# Changes to a minibinder against Braconidae acylphosphatase

The target was acylphosphatase from Braconidae.

Target sequence: MQNNIGLDFEVFGRVQGVFFRKYTQKKAEELFIKGWCMNTKEGSVVGRLEGDKQKIEEMKEWLRVTGSPQSSIVDVKFKNEQIIDKINYPNFAIKK

Starting binder sequence: SIDKYEFAARVGIKLQEKLKKEGVKLPDADAEDLLEKAVKEEYKENGSPDIDVAIFKENLMKNKSLSDPEYIDIIEKALEEAVKEAQ

Structure prediction before any mutation:
């Protein structure tokens, strides 16, 4: 009940130009996860996830092995994973 | 039946390959943004997650940013290849 998790992520591979951010947003919404994602100039996708611990684990697995249908995920890194007292975002946003 | 965003991504991959090969850059627009606009317009028309390729092509070709015949030819070829791969 009290296990909200926050973390940062970066996904590497063919993850730009394949609607990866859009599918990430849809998946996050399904899991009631808040935060954001955006494309980097280096060709990766970075972002922030905040949500229920169980749902966060599901999201991490999706980012590791699934992604958007046309994506090809080479690696994913998670950073700054910690328990948080409150969710700091009203939705999951795609940043430009 | 293929999801609208899945098909658009296939087109996008082919489009980017052809633009790079031709040394051509789209004016003022990310290819993903142009393709998504066509997807959203089609969704407004039929409310389905599945692609209707004819409607998608019509909506994509209406985009005034793509009025140059060179872009139209490259886009049509990318669409044809994406359709062939989907079969």
């Amino acid at each position: 009940m009290q296990n909200n998790i926050g973390l940062d992520f970066e996904v590497f591979g063919r993850v730009q130009g394949v609607f990866f951010r859009k599918y990430t947003q849809k998946k996050a919404e399904e899991l009631f996860i808040k935060g954001w994602c955006m494309n980097t100039k280096e060709g990766s996708v970075v972002g922030r996830l905040e949500g229920d611990k169980q749902k966060i684990e599901e999201m991490k697995e999706w980012l590791r092995v699934t992604g958007s249908p046309q994506s090809s995920i080479v690696d994913v890194k998670f950073k700054n994973e910690q328990i948080i007292d409150k969710i700091n975002y009203p939705n999951f946003a795609i940043k430009k | 039946s293929i999801d609208k965003y899945e098909f658009a991504a296939r087109v996008g991959i082919k489009l980017q390959e052809k633009l790079k090969k031709e040394g051509v850059k789209l004016p003022d627009a990310d290819a993903e943004d142009l393709l998504e606009k066509a997807v959203k317009e089609e969704y407004k028309e039929n409310g389905s997650p599945d692609i209707d390729v004819a409607i998608f092509k019509e909506n994509l070709m209406k985009n005034k940013s793509l009025s140059d015949p060179e872009y139209i030819d490259i886009i049509e070829k990318a669409l044809e290849e994406a359709v062939k791969e989907a079969q």

All structures here were modeled, and every effect on binding is a prediction drawn from them rather than a measurement.

## Ala86Val

After Ala86Val, the binder was predicted to bind about as before. Position 86 lay at the end of the binder's fourth helix, where neither alanine nor the bulkier valine kept in touch with the target. The starting design remained the running best.

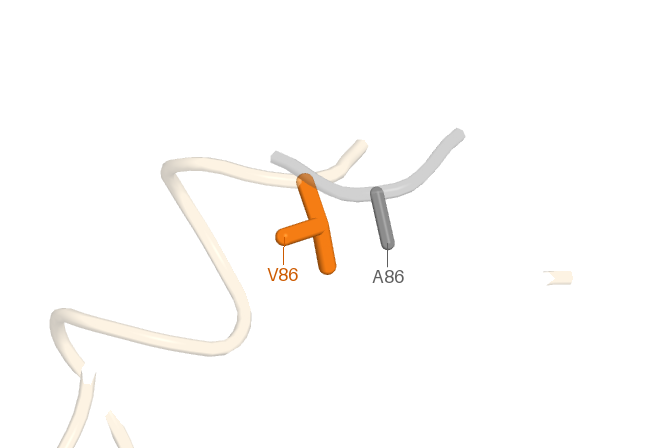
Ala86Val is shown with the old side chain in gray and the new in orange; target residues, blue in these close-ups, are too distant to appear. These views use one predicted model apiece and draw its polar contacts as dashes; the description keeps to bonds found in a majority of the models.

## Leu66Lys

The takeaway for Leu66Lys was that predicted binding improved. Neither side chain at this binder loop position made a lasting contact, but the interface shifted elsewhere. Binder Asp28 settled against target Gln16 and Gly17, and binder Glu32 added a hydrogen bond to the backbone of target Val18. Swapping a greasy loop residue for a charged one may have indirectly helped the second helix sit against that target loop. Lys66 was carried forward.

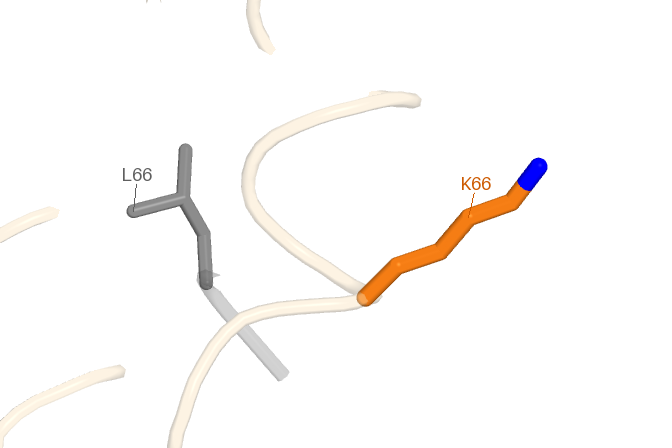
Leu66Lys is shown with the old binder laid onto the new pose and no target residue in range.

## Tyr5Thr and Glu6Met

The mutant carrying Tyr5Thr and Glu6Met was judged far worse than the running best in predicted binding. In the binder's first helix, Tyr5 had rested against target Phe19, Lys22 and Tyr23, and Glu6 against target Pro69. The mutant could not be placed reliably on the target. Threonine is too short to cover the surface a tyrosine ring does, and methionine removes a negative charge, but the two effects could not be separated. Neither change was kept.

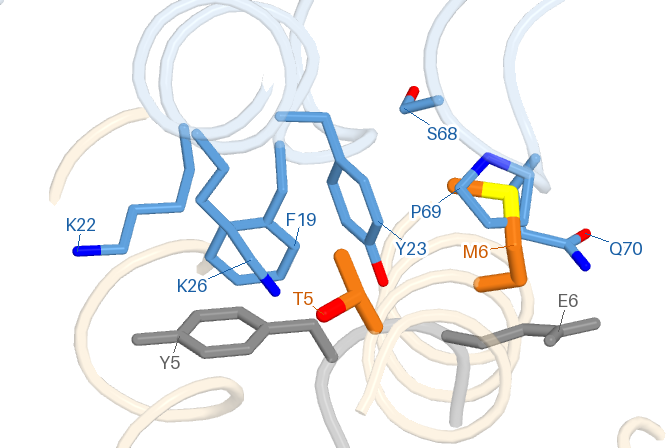
Tyr5Thr and Glu6Met are laid onto the earlier pose, near target Phe19, Lys22, Tyr23, Lys26 and Pro69.

## Ala8Ile

Changing Ala8 to isoleucine brought a decline in predicted binding. Both side chains, on the binder's first helix, touched target Phe19, but the mutant lost the contact between binder Leu35 and that same ring. Isoleucine found no new partner, and its branched bulk may have fitted less comfortably where a methyl group had sufficed. Ala8 stayed.

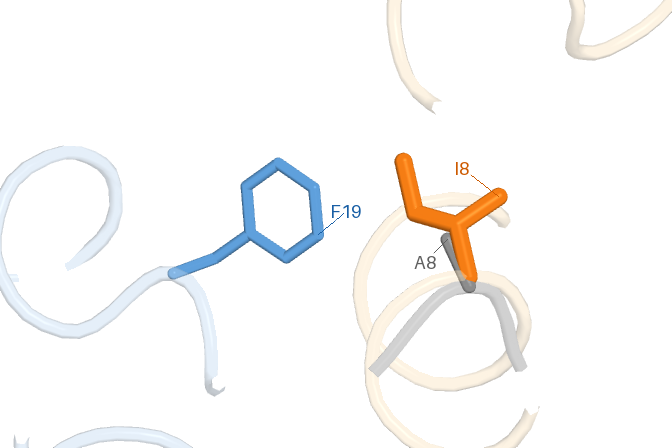
Ala8Ile is shown beside target Phe19.

## Glu6Gln

In the Glu6Gln mutant, modeled binding was diminished. Glutamine preserved glutamate's contact with target Pro69, and its backbone formed a hydrogen bond to target Tyr23, so the contacts did not explain the decline. The two side chains are nearly the same size, which points to charge: an acid may be useful against a target face rich in lysine and arginine. The running best kept Glu6.

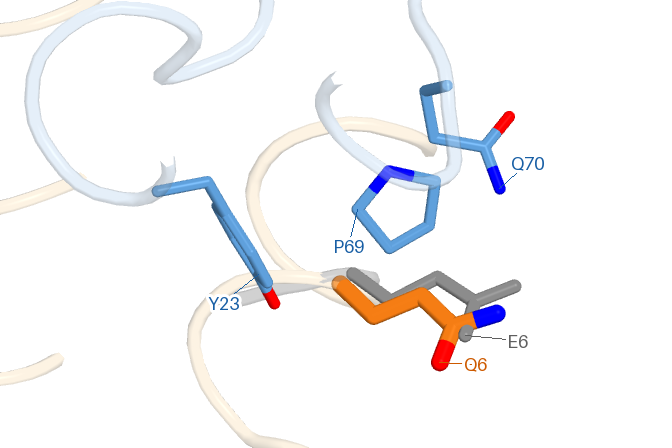
Glu6Gln is shown with target Tyr23, Pro69 and Gln70.

## Lys40Glu

After Lys40Glu, the binder was expected to bind more tightly. This binder loop position had no steady partner on the target with either charge. A more negative binder might suit the basic target face at long range, though the contacts offered no direct explanation. Binder Leu35 lost touch with target Phe19 here too, so that loss alone was unlikely to explain the Ala8Ile result. Glu40 joined Lys66 in the running best.

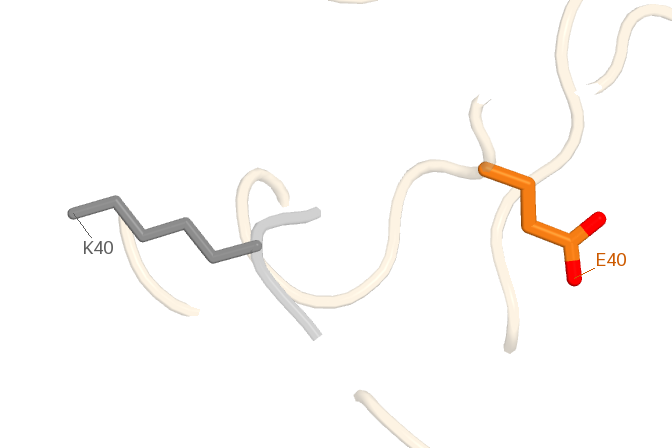
Lys40Glu is shown with the old binder laid onto the new pose and no target residue nearby.

## Leu60Met

For Leu60Met, the upshot was that predicted binding held roughly steady. The change exchanged one hydrophobic side chain for another of similar size in the binder's third helix, and neither engaged the target. Leu60 was retained.

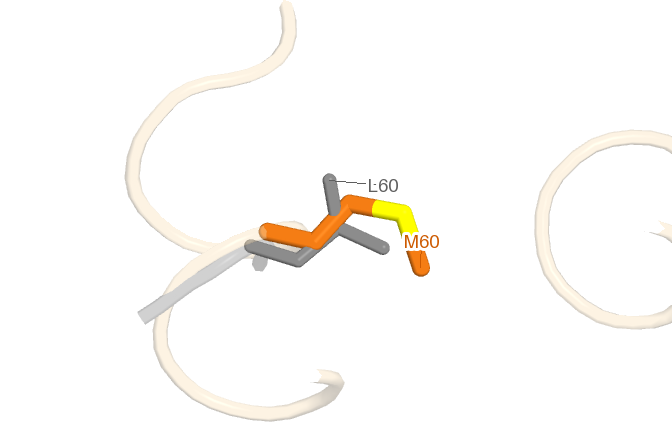
Leu60Met is shown with no target residue close enough to draw.

## Glu32Tyr

Set against the running best, Glu32Tyr was judged far worse in computed binding. From the binder's second helix, Glu32 had hydrogen-bonded to the backbone of target Gly17, Val18 and Phe19, lain against Gly17 and Phe19, and formed a salt bridge with target Arg21. With tyrosine, no dependable arrangement of the complex emerged. A loop offering successive backbone amides beside an arginine is a natural anion site, and a large neutral ring probably could not stand in for the carboxylate. The change was dropped.

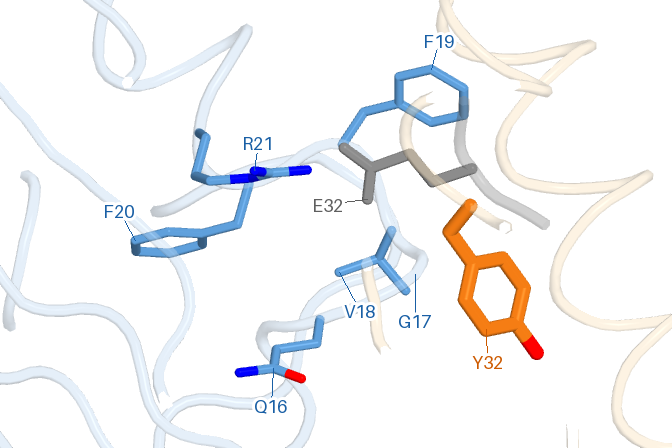
Glu32Tyr is shown against the target stretch from Gln16 to Arg21.

## Ile13Asp

Replacing Ile13 with aspartate produced a large decline in predicted binding. On the binder's first helix, isoleucine had nestled against target Val18 and Gln70. Aspartate gave up those contacts for a salt bridge with target Arg14, and binder Asp28 came away from target Gln16. The ion pair apparently did not repay the lost nonpolar contact, so a negative charge was not welcome everywhere on this face. Ile13 stayed.

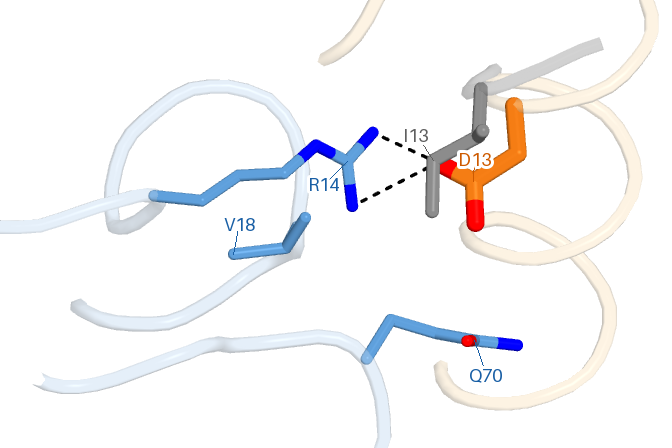
Ile13Asp is shown with target Arg14, Val18 and Gln70.

## Glu32Val

The Glu32Val mutant had greatly diminished binding in the prediction. Its position on the target was too uncertain to assign contacts. Valine is short and nonpolar, with nothing to offer the backbone amides or Arg21 of the target. Since a small replacement fared like a large one, the missing carboxylate seemed a better explanation than crowding alone. Glu32 was kept.

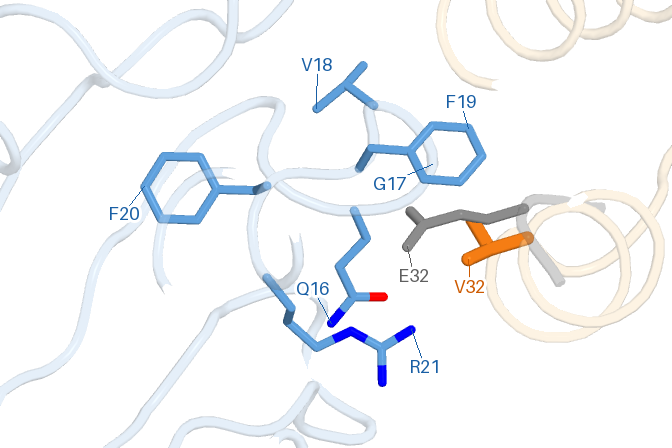
Glu32Val is shown near target Gly17, Val18, Phe19 and Arg21.

## Tyr5Trp and Ala9Leu

After Tyr5Trp and Ala9Leu together, the binder was predicted to bind much more loosely. Tryptophan met the same target residues as tyrosine: Phe19, Lys22 and Tyr23. One helical turn along, leucine kept alanine's contacts with target Val18 and Gln70 and added Phe19.

The losses were elsewhere: binder Glu6 left target Pro69, binder Ile13 left target Val18, and binder Asp28 left target Gln16, although binder Glu36 gained a salt bridge with target Lys96. The added bulk may have propped the first helix out of position, but this mutant could not show which change was responsible. Both were discarded.

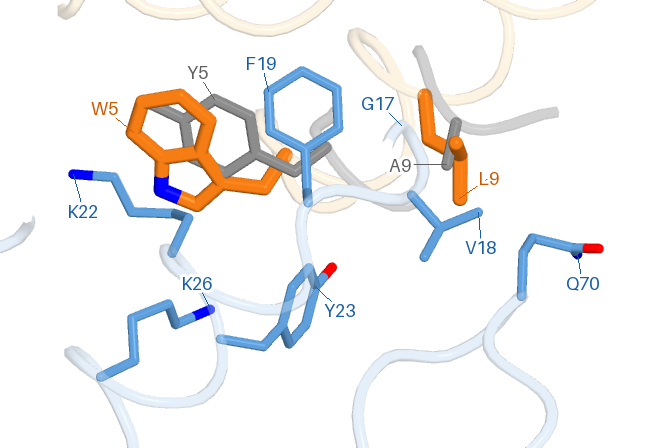
Tyr5Trp and Ala9Leu are shown with target Val18, Phe19, Lys22, Tyr23 and Gln70.

## Ile13Trp

The verdict on Ile13Trp was that modeled binding deteriorated sharply. Tryptophan lay against target Arg14 and lost isoleucine's contacts with target Val18 and Gln70. The salt bridge from binder Glu36 to target Lys96 appeared again. Aspartate and tryptophan had now both traded the same partners for Arg14, suggesting that this site needed a moderately sized aliphatic shape and that hydrophobicity alone was insufficient. The running best was unchanged.

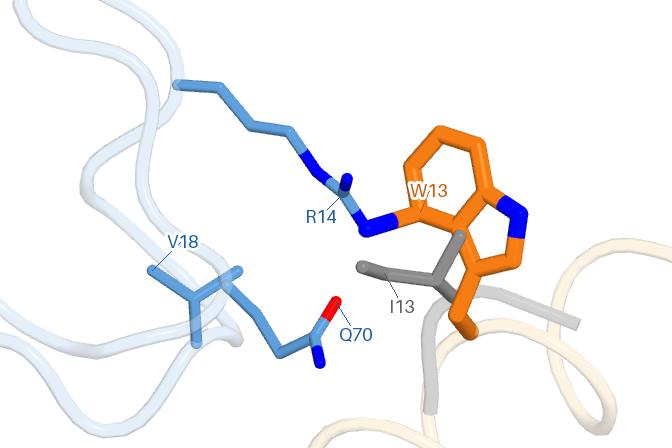
Ile13Trp is shown with target Arg14, Val18 and Gln70.

## Glu32Ile

The Glu32Ile mutant was judged far worse than the running best in expected binding. Once again the model gave no trustworthy placement of the binder. Isoleucine offers more nonpolar surface than valine, but it is equally unable to accept hydrogen bonds from the target loop or pair with target Arg21. That reinforced the inference that the site wanted an anion, and Glu32 remained.

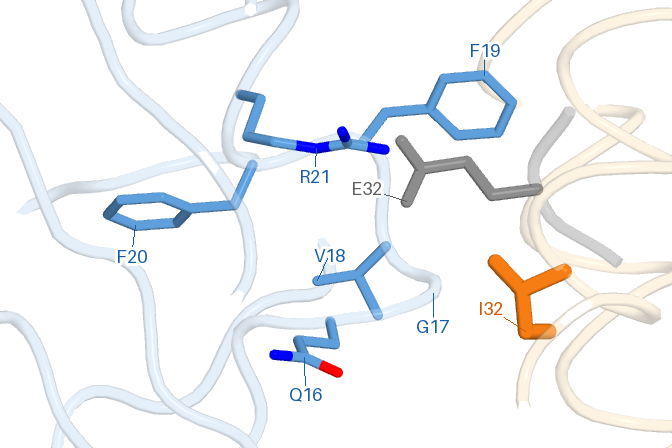
Glu32Ile is laid onto the earlier pose, beside target Gln16 through Arg21.

## Ala9Leu

Making Ala9Leu on its own led to a steep decline in predicted binding. Leucine kept the contact with target Gln70 but exchanged target Val18 for Phe19. As in the double mutant, binder Ile13 parted from target Val18 and binder Asp28 from target Gln16. Leucine was therefore enough to produce a large predicted loss, probably because the helix needed a small residue here to approach closely. The effect of Trp5 alone remained unknown. Ala9 was retained.

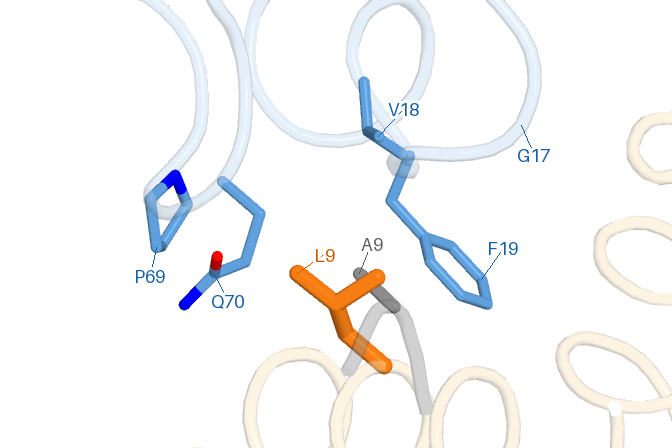
Ala9Leu is shown among target Gly17, Val18, Phe19, Pro69 and Gln70.

## Pro27Lys and Ala86Val

In the mutant combining Pro27Lys and Ala86Val, computed binding was enhanced. Neither position held a contact with the target before or after, so the contacts left the gain unexplained. Position 27 lay in the binder loop just ahead of Asp28, and removing proline's constraint might have eased the second helix into place. Val86 had made little difference alone, which hints at Lys27, but that was on an earlier design and Lys27 was never tried separately. Both changes entered the running best.

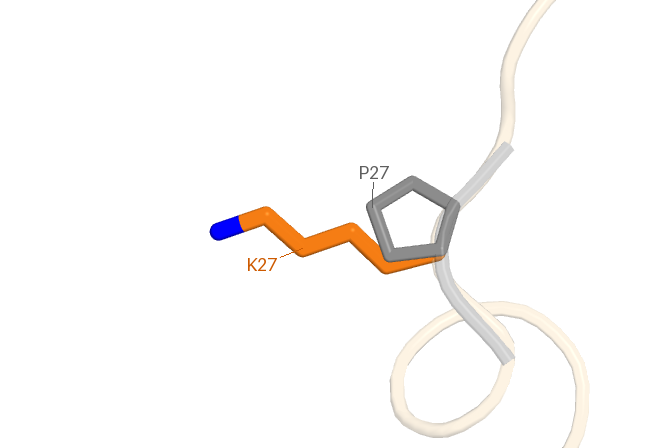
Pro27Lys is shown with no target residue within drawing distance.

## Arg10Leu

After Arg10Leu, the binder was expected to bind far more weakly. Arg10, on the binder's first helix, had leaned against target Gln70, while the leucine mutant gave no reliable model of the complex. Arginine's long chain and polar tip may suit that polar neighbor better than a short, branched hydrocarbon, though so modest a contact hardly accounted for the size of the effect. Arg10 stayed.

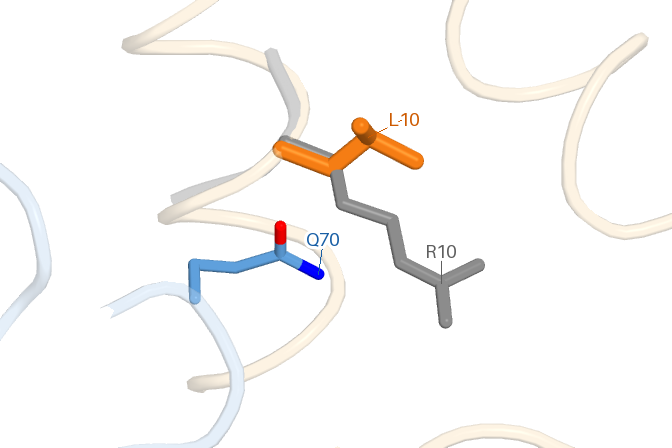
Arg10Leu is shown beside target Gln70.

## Tyr71Asn

The takeaway for Tyr71Asn was that predicted binding fell steeply. Neither residue, in the binder's fourth helix, had a steady target contact, and the only difference at the interface was a gained salt bridge between binder Glu36 and target Lys96. The contacts thus did not explain the loss. The ring may have supported the binder's own fold, and asparagine is both smaller and a poor helix former. The change was not kept.

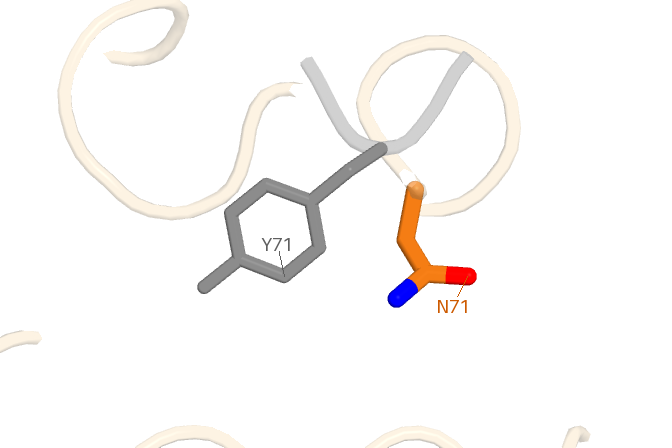
Tyr71Asn is shown with no target residue near enough to appear.

## Asp3Asn

Compared with the running best, Asp3Asn was judged far worse in modeled binding. In the loop before the binder's first helix, Asp3 had hydrogen-bonded to target Tyr23 and formed a salt bridge with target Lys26. With asparagine, the binder's placement became uncertain. An amide of nearly the same shape can still hydrogen-bond but cannot form the ion pair, so the charge was probably what mattered. Asp3 was retained.

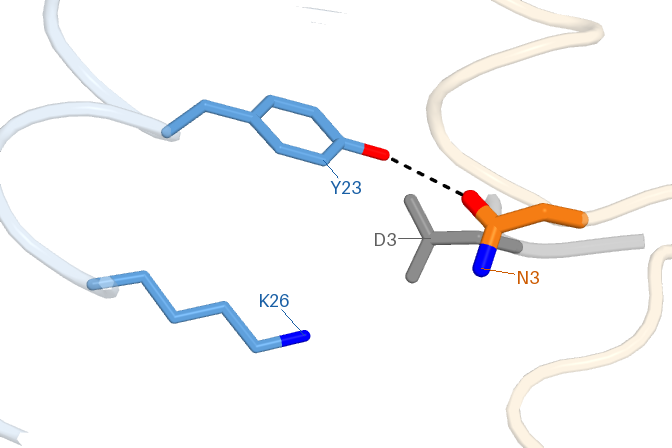
Asp3Asn is shown with target Tyr23 and Lys26.

## The final design

The best design overall carried Pro27Lys, Lys40Glu, Leu66Lys and Ala86Val. Its predicted binding was far better than that of the start, and its interface was modeled with confidence, although none of the changed residues made a steady contact with the target.

Final binder sequence: SIDKYEFAARVGIKLQEKLKKEGVKLKDADAEDLLEKAVEEEYKENGSPDIDVAIFKENLMKNKSKSDPEYIDIIEKALEEAVKEVQ

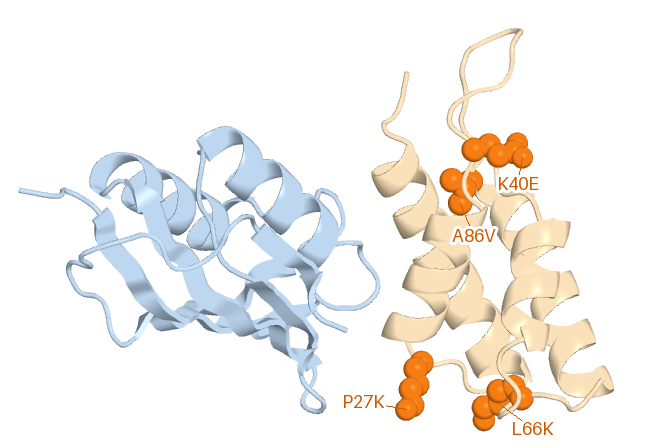
The final complex is shown with the target in pale blue, the binder in pale orange and the side chains that differ from the start as orange spheres.

## What this target wants from a binder

The predictions favored well-placed acids. Binder Glu32 held the target backbone from Gly17 to Phe19 and paired with Arg21, while binder Asp3 engaged target Tyr23 and Lys26. Glutamate was also preferred to glutamine at binder position 6, beside target Pro69. In the final model, binder Asp33 and Glu36 paired with target Lys96 and Lys22, respectively, and binder Asp28 lay against target Gln16 and Gly17, though these positions were never varied.

Along the binder's first helix, the predictions favored a close fit around target Val18, Phe19 and Gln70: small alanines at 8 and 9, arginine at 10 and aliphatic isoleucine at 13. Binder Tyr5 covered target Phe19, Lys22 and Tyr23, but was only ever changed together with another residue.

The models argued against neutralizing the acids at binder positions 3, 6 and 32, enlarging the alanines, shortening Arg10 to leucine, putting an acid or a large ring at 13, or replacing Tyr71 with a small polar residue. A new salt bridge was no guarantee of improvement. The predicted gains came from leaving the contacting side chains intact and changing positions outside the interface, chiefly in the binder's loops.